# Reading an interface: a nanobody against Clonorchis sinensis cathepsin E

Our target was cathepsin E from Clonorchis sinensis, or possibly one domain of it: MLGVYNPRVNLPAFGDGHLGLGHPDVERKLTDFSILDVMSSNNMINYKRFTLFCVCSTHRNNLEPDARIVFGSHASVNPRAFHMVPLVAFRGSWKLHILSLGTPTGPISQRLLVGMLDSTSWLSKLSVAHAETVNTGLGAQKSGNLYVVDCNRMDQMPILRIALDGAQFDLHPRAYIQQDVVEGRMRCFSSIVPDPAVKSGGMILGMTFMEHFIITFDQQQRKMGFQQRVC

Our starting binder was this nanobody: QVQLQESGGGLVQAGGSLRLSCAASAAISDDEEMGWYRQAPGKERAAAAAAFGDGSTAAADSVKGRFTISRDNAKNTVYLQMNSLKPEDTAVYYCAALGGWYSDDDYWGQGTQVTVSS

The predicted pose of the binder on its target:
């Protein structure tokens, strides 16, 4: 039986890893256990893979958006539609190399990063210093713990280019700028925030990143697949 | 604390080859990344290739298939074999040993000039 899970509810936590979706592996002997291994051993799936279809946060007029998780192989998931990126070989369940962050005119960050997808984090996170470098290079201004943009000039912000090992994705400003209302006023801010707990070589890719992709998590080939979509 | 020393840069004609070496003064943790960054005149420094402690590698698209990185942990050394060099490969090449997921310790070499003439 193929499992489908609605990500509008909180994903269940399983020990140190939420279905392998983003918690760092802190003990190597426990990293060989995953929900996919358990499901495969119990004949619940035919292939150690799951595919995440996140709800777009900007679909305010959708009554019940159709978000889901598909386990194993399924006709609704075409593996050839994905740009496949190798996993980092150790030190994490779902980590990948980020080769650059920048714009179409060139990189902003001069640092090779290890990225982790974390479905429990709304926003993406960088070290304090790198968050400042990236956000100021995109044209955002520091305001407390956030990097803000004039909402009337949001569409004038550059394209954010994210280069992975074997794939590159361009995010328009509406994809990396979040909006909320504070004291009756619209606030526009970068979805990439500083976090003192994040090391200089690390990046957390949160739900504001993940929502722009259909993401396949292939434990059998040790790869992650990305198919960009419009939110 | 850890010092990185590059060698092997120089002048080469287009289509030629160079091999860069980077020796570290002390052992580098297997969760740290060793690699090569390059900075062309008037441009930002960018990653060219990296070798990780688990033996995996990554390379920028612009050098894939032409540059090969290797790491010898016993010698605390990383090598960059550069083949089929093009004038746009002209840059200062920096060796780096960068902190991984658990460390903020980053080390950089002084840089070595690579010049590719047409």
């Amino acid at each position: 039986m193929l499992g489908v899970y609605n990500p509008r509810v909180n994903l269940p936590a399983f020990g140190d890893g939420h279905l392998g979706l983003g918690h760092p592996d802190v003990e190597r002997k426990l990293t060989d256990f995953s929900i996919l291994d358990v499901m495969s051993s119990n004949n619940m799936i035919n292939y150690k893979r799951f595919t995440l279809f996140c709800v777009c946060s900007t679909h305010r007029n959708n009554l019940e958006p159709d978000a889901r998780i598909v386990f194993g192989s399924h006709a609704s998931v075409n593996p050839r539609a994905f740009h496949m990126v190798p996993l980092v070989a150790f030190r994490g369940s779902w980590k990948l190399h980020i080769l650059s962050l920048g714009t179409p005119t060139g990189p902003i960050s001069q640092r090779l990063l290890v990225g982790m997808l974390d479905s429990t984090s709304w926003l993406s996170k960088l070290s304090v210093a790198h968050a400042e470098t990236v956000n100021t290079g995109l044209g955002a201004q520091k305001s407390g713990n956030l990097y803000v943009v004039d909402c009337n000039r949001m569409d004038q912000m550059p394209i954010l280019r994210i280069a992975l090992d074997g794939a590159q994705f361009d995010l328009h400003p509406r994809a990396y700028i979040q909006q909320d209302v504070v004291e009756g006023r619209m606030r526009c801010f970068s979805s990439i925030v500083p976090d003192p707990a994040v090391k200089s070589g690390g990046m957390i890719l949160g739900m504001t990143f993940m929502e722009h992709f259909i993401i396949t998590f292939d434990q059998q080939q040790r790869k992650m697949g990305f198919q960009q979509r419009v939110c | 604390q850890v010092q990185l020393q590059e060698s092997g840069g120089g002048l080469v004609q287009a289509g030629g080859s160079l091999r860069l070496s980077c020796a570290a003064s002390a052992a580098i943790s297997d969760d740290e990344e060793m690699g090569w960054y390059r900075q062309a005149p008037g441009k930002e420094r960018a990653a060219a290739a990296a070798a990780f402690g688990d033996g995996s590698t990554a390379a920028a698209d612009s050098v894939k298939g032409r540059f090969t990185i290797s790491r010898d942990n016993a010698k605390n050394t990383v090598y960059l074999q550069m083949n089929s060099l093009k004038p746009e490969d002209t840059a200062v090449y920096y060796c780096a040993a960068l902190g991984g997921w658990y460390s903020d310790d980053d080390y950089w070499g002084q840089g070595t000039q690579v010049t590719v003439s047409s």

The site combined strand residues of the target, including Lys95, His97, Leu99, Val114 and Met116, with loops around Val88, Arg111, Asp165 and Lys199. Numbering runs sequentially along each chain and follows no antibody scheme.

The structures, and every verdict on whether binding rose, fell or held, came from computation rather than measurement. A script chose the mutations, and each mutant was built from and compared with the best so far, which we'll call the working design.

## 1. Trp101 to Tyr

We began in the binder's CDR3, where Trp101 lay against the target's Lys95, Val114, Met116, Gly202 and Met203. With Tyr there, the modelled interaction got weaker. The mutant could not be placed reliably, but a smaller, more polar ring probably covered this largely nonpolar patch less well.

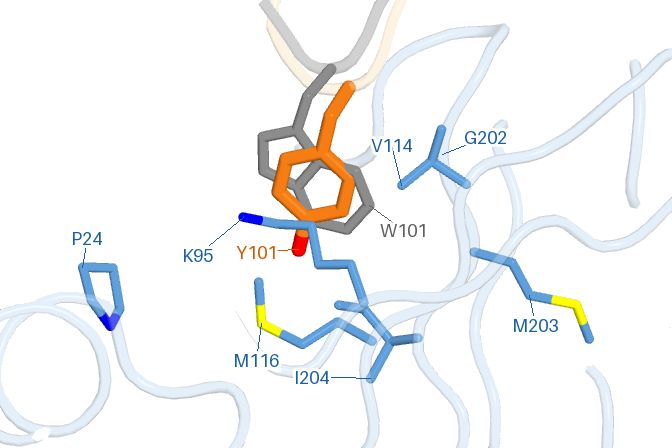
Trp101 to Tyr near target Lys95, Val114, Met116 and Met203, with the old side chain gray, the new one orange and target residues blue. In every panel, a dashed line is a polar contact in that particular model; the text goes by what most predictions agree on, which may be fewer bonds.

## 2. Asp30 to Phe

Over in CDR1, binder Asp30 formed a salt bridge with target Arg91. Its Phe mutant was inferior by the score and had no dependable pose. Phe carries no charge, so losing that pairing was a plausible cause.

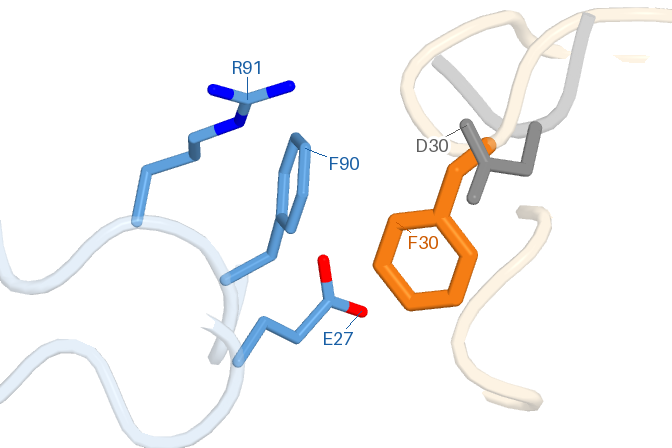
Asp30 to Phe, shown with target Glu27, Phe90 and Arg91.

## 3. Gly99 to Arg

Gly99, in CDR3, hydrogen-bonded through its backbone to target Arg111. Putting Arg in its place weakened the modelled interaction and left the binding mode uncertain. A long side chain may have been hard to accommodate at a glycine position, particularly with another positive charge nearby.

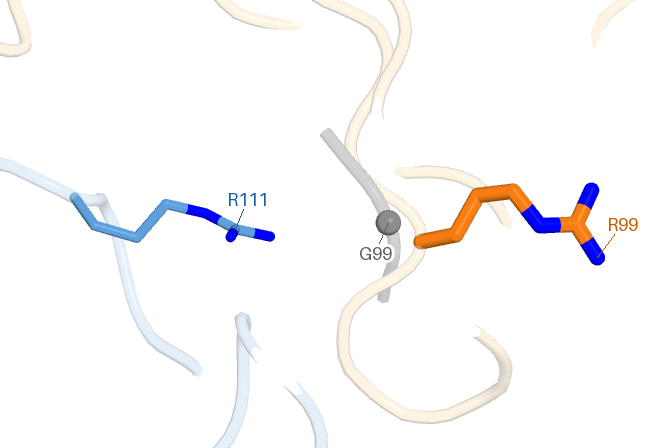
Gly99 to Arg beside target Arg111.

## 4. Asp106 to Tyr

Target Arg111 also made a salt bridge with Asp106 of CDR3, which this mutant changed to Tyr. The modelled interaction became far weaker, and no trustworthy pose emerged. The mutation both removed a complementary charge and added a bulky ring, and we could not tell which mattered more.

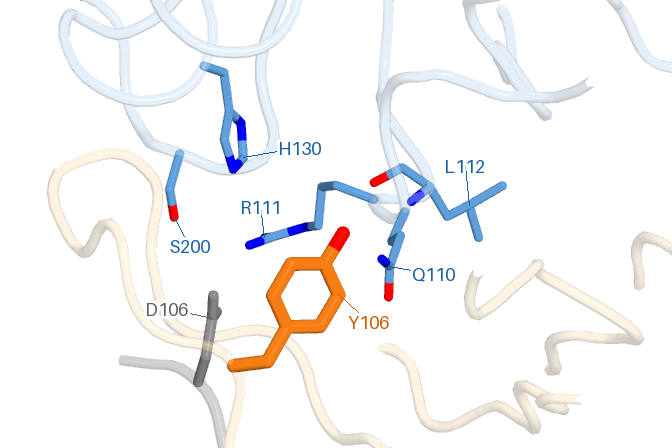
Asp106 to Tyr, laid onto the earlier design's pose, near target Gln110, Arg111, Leu112 and Ser200.

## 5. Gly100 to Asp

The binder's Gly100 only grazed target Lys199 and Gly201. Replacing it with Asp gave an inferior design by the score, with no settled placement. Such faint contacts explained little, though glycine can adopt backbone angles that other residues resist, and CDR3 may have relied on that.

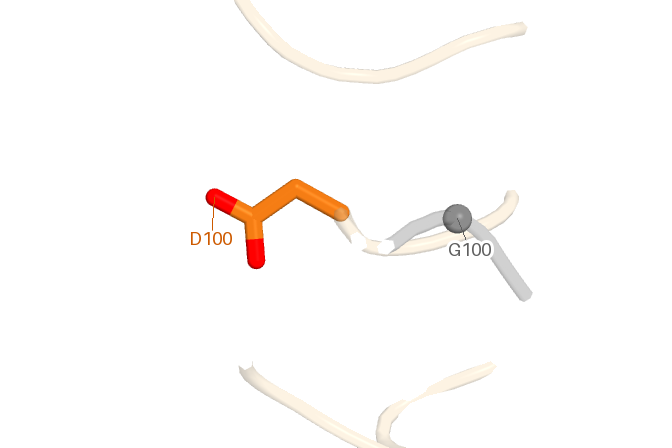
Gly100 to Asp, with no target residue close enough to be drawn.

## 6. Gly99 to Glu and Tyr102 to Phe

Here two CDR3 mutations came together: Glu replaced Gly99, the backbone partner of target Arg111, and Phe replaced Tyr102, which brushed target Asp25, Lys95 and Lys199. The pair weakened the modelled interaction, and the pose was unreliable. Either could have been responsible, although position 99 had now appeared in inferior mutants with both signs of charge.

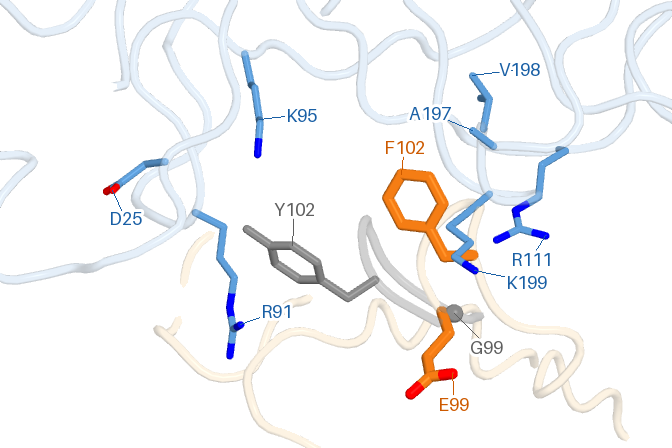
Gly99 to Glu and Tyr102 to Phe, laid onto the earlier design's pose, with target residues including Asp25, Lys95, Arg111 and Lys199.

## 7. Ser103 to Ala

Ser103 of CDR3 made only slight contact with target Lys199 and Ser200. Taking away its hydroxyl, by mutation to Ala, proved inferior by the score. No convincing pose was found, and the old contacts offered no explanation. Perhaps the hydroxyl helped organize the binder's own loop.

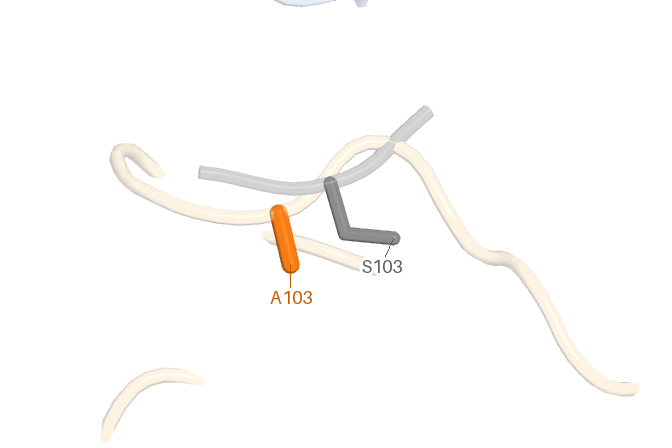
Ser103 to Ala, with no target residue within drawing range.

## 8. Phe52 to Ala

In CDR2, the ring of binder Phe52 rested on target His97. When it was cut back to Ala, the modelled interaction got stronger, and this mutant became the working design.

Ala52 itself hardly reached target Val88. Elsewhere, however, binder Glu33 gained a hydrogen bond to target His97 and contact with Val114, while binder Ala58 settled against target Asp165. The ring had probably been keeping its neighbours from a closer fit.

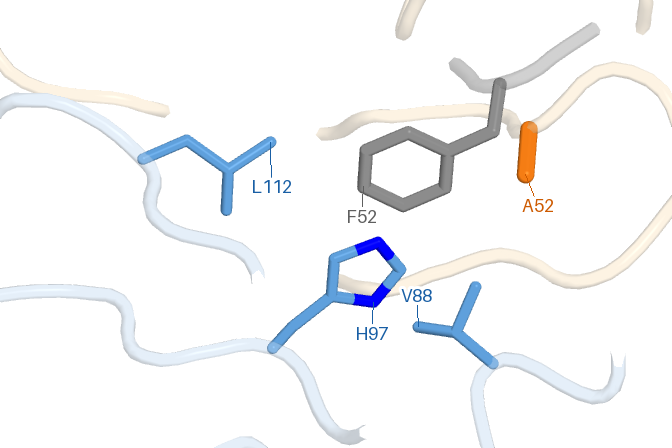
Phe52 to Ala among target Val88, His97 and Leu112.

## 9. Asp31 to Gln and Ala59 to Gly

Asp31 in CDR1 leaned on target Phe90 and formed a salt bridge with Arg91, while Ala59 in CDR2 lightly touched target Leu99 and Asp165. Changing them to Gln and Gly, respectively, made the modelled interaction much weaker. The complex could not be modelled with confidence. A lost charge, a looser CDR2 backbone, or both might have been the cause.

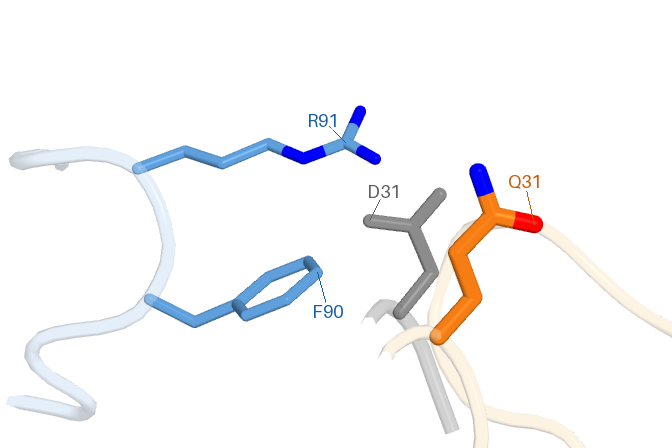
Asp31 to Gln beside target Phe90 and Arg91.

## 10. Ser103 to Thr

Binder Ser103, still at the fringe of target Lys199 and Ser200, was changed to Thr. The modelled interaction stayed about the same, so the working design kept Ser. Thr103 just brushed target Lys199. Unlike Ala, it retained a hydroxyl, which may be why it was tolerated.

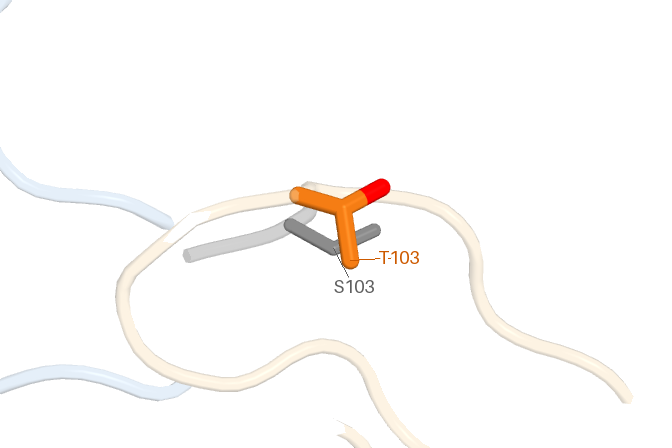
Ser103 to Thr, with no target residue near enough to appear.

## 11. Leu98 to Asn and Tyr102 to Asp

In the working design's CDR3, Leu98 lay against target Arg111 and Tyr102 against target Phe90. Making them Asn and Asp was superior by the score, and both mutations were carried forward.

Asn98 stayed against target Arg111, whereas Asp102 only skimmed target Lys199. Binder Tyr37 and Ala47 gained packing on target Leu112 as binder Glu33 lost it. Hydrogen bonds from binder Gly99 to target Arg111 and binder Asp104 to the target's Ser200 side chain also disappeared. Polar residues may have suited these positively charged surroundings, but neither mutation could be credited alone.

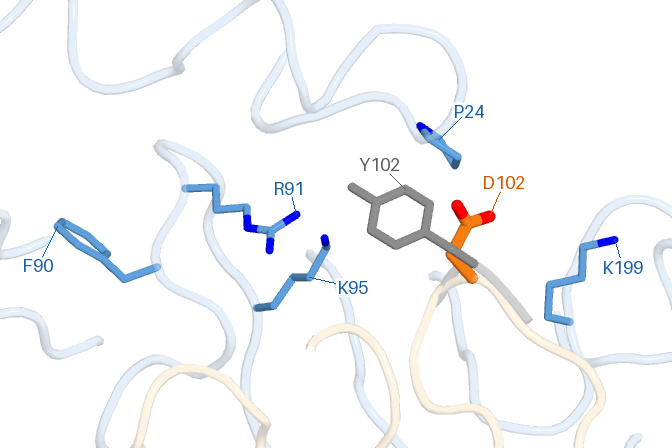
Tyr102 to Asp, shown with target Phe90, Arg91, Lys95 and Lys199.

## 12. Ser103 to Thr, in the altered CDR3

Binder Ser103 now sat loosely beside target Lys199, Ser200 and Gly201, and Thr was tried again. By the score, the mutant was essentially level, and Ser stayed. Thr103 remained peripheral, near target Lys199 and Ser200. The salt bridge from binder Asp106 to target Arg111 vanished at no evident cost, suggesting it was dispensable here.

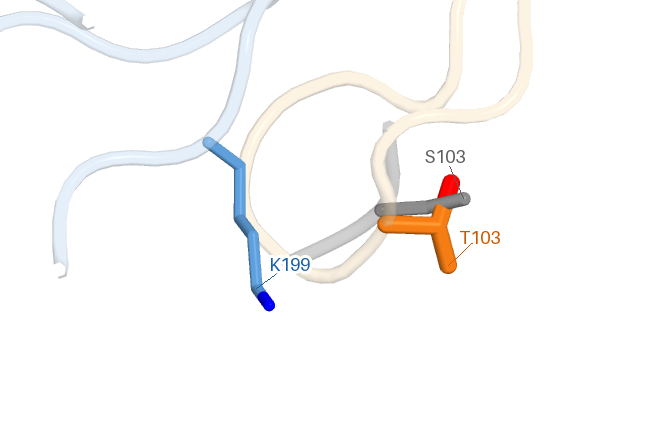
Ser103 to Thr near target Lys199.

## 13. Gly99 to Asp and Gly100 to Met

The two CDR3 glycines had only marginal contacts: Gly99 with target Arg111, and Gly100 with target Val114, Lys199, Gly201 and Gly202. With Asp and Met in their places, the modelled interaction weakened sharply.

Met100 did pack against target Val114, Asp99 grazed target Lys199 and Gly201, and binder Asp106 gained a hydrogen bond to target Ser200. But binder Trp101 lost its packing on target Met203, and binder Asp104 lost both packing and salt bridge with target Lys199. The added side chains seemed to have pushed the loop out of position.

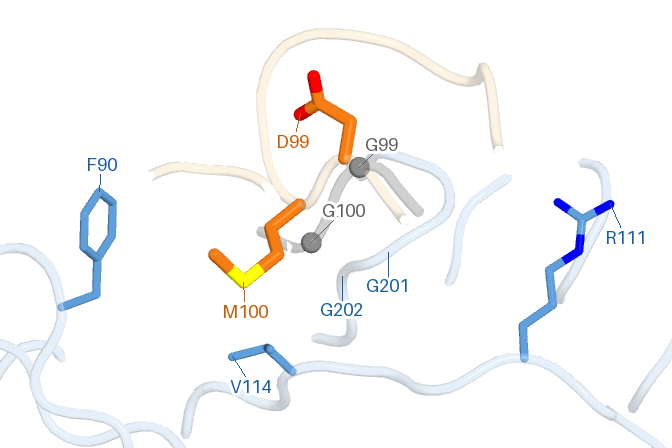
Gly99 to Asp and Gly100 to Met, with target Phe90, Arg111, Val114, Gly201 and Gly202.

## 14. Asn98 to Val

This mutant put Val in place of binder Asn98, which rested against target Arg111. It was far inferior by the score. Val98 scarcely met target Arg111 or Leu112, and new packing of binder Glu33 on target Leu112 and binder Ala46 on target Gln110 did not compensate. Leu and Asn had both reached the arginine, so the shorter Val, branched next to the backbone, may have had an unsuitable shape.

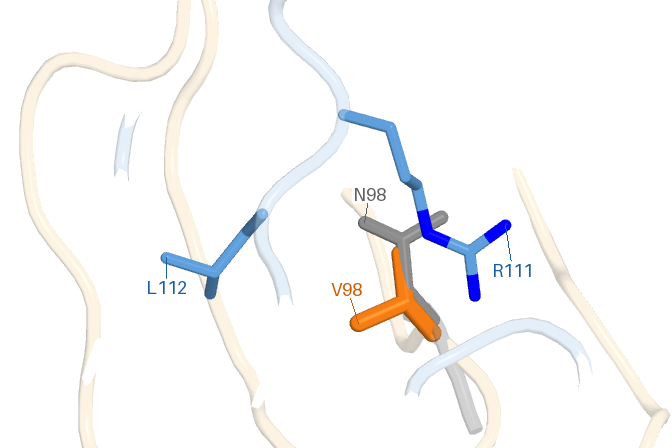
Asn98 to Val beside target Arg111 and Leu112.

## 15. Ser56 to Phe and Gly100 to Ile

Ser56 in CDR2 skirted target Leu87, Val88, Ala89 and His97, and Gly100 in CDR3 lay lightly by target Val114 and the Lys199 loop. Enlarging them to Phe and Ile left the modelled interaction much weaker, with no credible pose. Crowding at either position was possible, and the pair did not let us separate them.

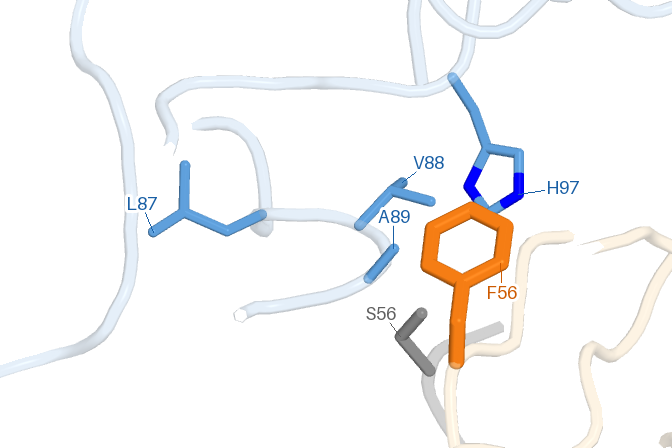
Ser56 to Phe, laid onto the earlier design's pose, near target Leu87, Val88, Ala89 and His97.

## 16. Glu33 to Ser

Glu33 of CDR1 hydrogen-bonded to target His97 and pressed against both His97 and Val114. Shortening it to Ser strengthened the modelled interaction, giving a new working design.

Ser33 kept the hydrogen bond. In CDR2, Ser56 gained packing on target Val88, Ala58 on target Leu99, and Ala59 made a backbone hydrogen bond to target Asp165. Binder Asp104 lost its packing on target Lys199, and binder Asp106 its salt bridge to target Arg111. A smaller, neutral partner for the histidine probably let CDR2 approach more closely.

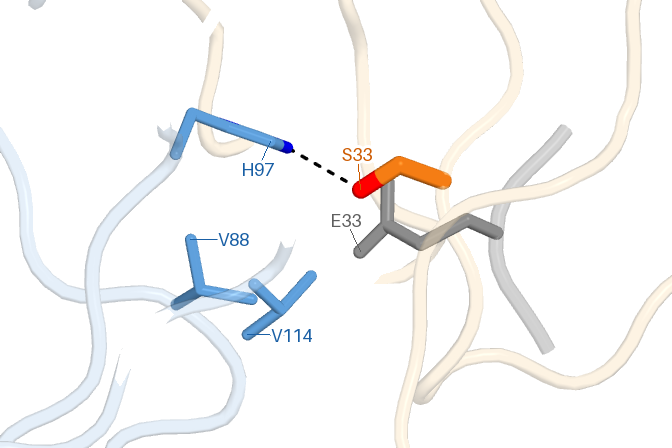
Glu33 to Ser with target Val88, His97 and Val114.

## 17. Gly100 to Val and Asp104 to Glu

By now, binder Gly100 shared a backbone-to-backbone hydrogen bond with target Gly202, and binder Asp104 lay against target Ser200, hydrogen-bonding to its backbone and side chain. Changing them to Val and Glu was inferior by the score, and the working design stood.

Val100 packed on target Phe90 and Val114, and Glu104 formed a salt bridge with target Lys199, but the old hydrogen bonds were gone. Binder Tyr37, Asp54 and Ser56 gained contacts, while binder Ser33 and Ala50 lost theirs with target His97, and binder Ala58 with target Leu99. The new contacts apparently came at the expense of a better overall fit.

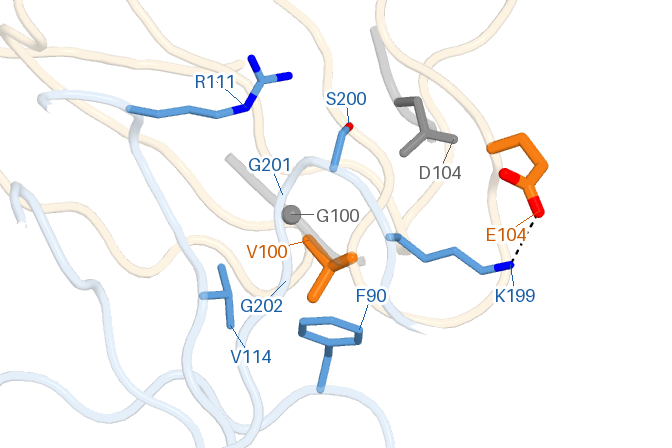
Gly100 to Val and Asp104 to Glu, with target residues including Phe90, Val114, Lys199, Ser200 and Gly202.

## What this target wants from a binder

The best design came from mutant 16 and carried Glu33 to Ser, Phe52 to Ala, Leu98 to Asn and Tyr102 to Asp. It was far superior to the start by the score, and its interface was predicted with confidence.

Its sequence was: QVQLQESGGGLVQAGGSLRLSCAASAAISDDESMGWYRQAPGKERAAAAAAAGDGSTAAADSVKGRFTISRDNAKNTVYLQMNSLKPEDTAVYYCAANGGWDSDDDYWGQGTQVTVSS

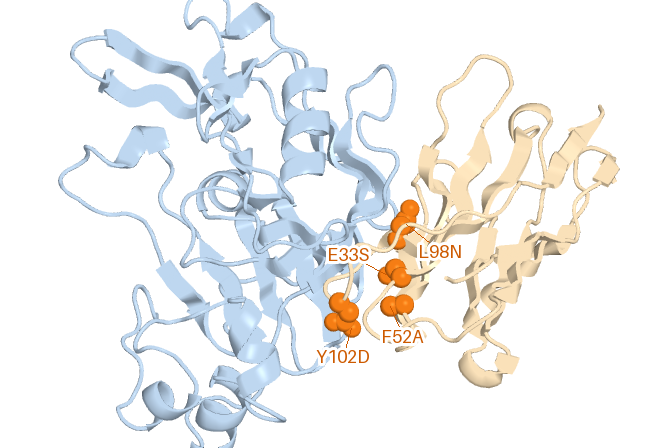
The whole final complex, with the target pale blue, the binder pale orange and side chains that differ from the start as orange spheres.

In CDR3, the predictions favored a large aromatic, Trp101, over the target's Lys95, Val114, Met116 and Gly202 to Ile204. They favored Asn98 against target Arg111, with Asp106 alongside, and a small hydroxyl-bearing residue at binder position 103. Binder Gly100 and Asp104 held the target's Gly202 and Ser200 through hydrogen bonds.

Around target His97, they favored small binder side chains: Ser33 for a hydrogen bond and Ala52 for room, with Ala50 and Ala58 packing close. The binder's framework contributed too, with Tyr37 on target Gln110 and Leu112, and Lys64 paired with target Asp165, though neither was mutated.

The predictions argued against removing the binder's acidic residues at 30 and 31, putting Val at 98 or Tyr at 106, and adding side chains at Gly99 or Gly100, although the evidence for 31, and much of that for the glycines, came from double mutants. Overall, they favored keeping the tryptophan anchor and the glycines beside it, and trimming the bulk that faced target His97.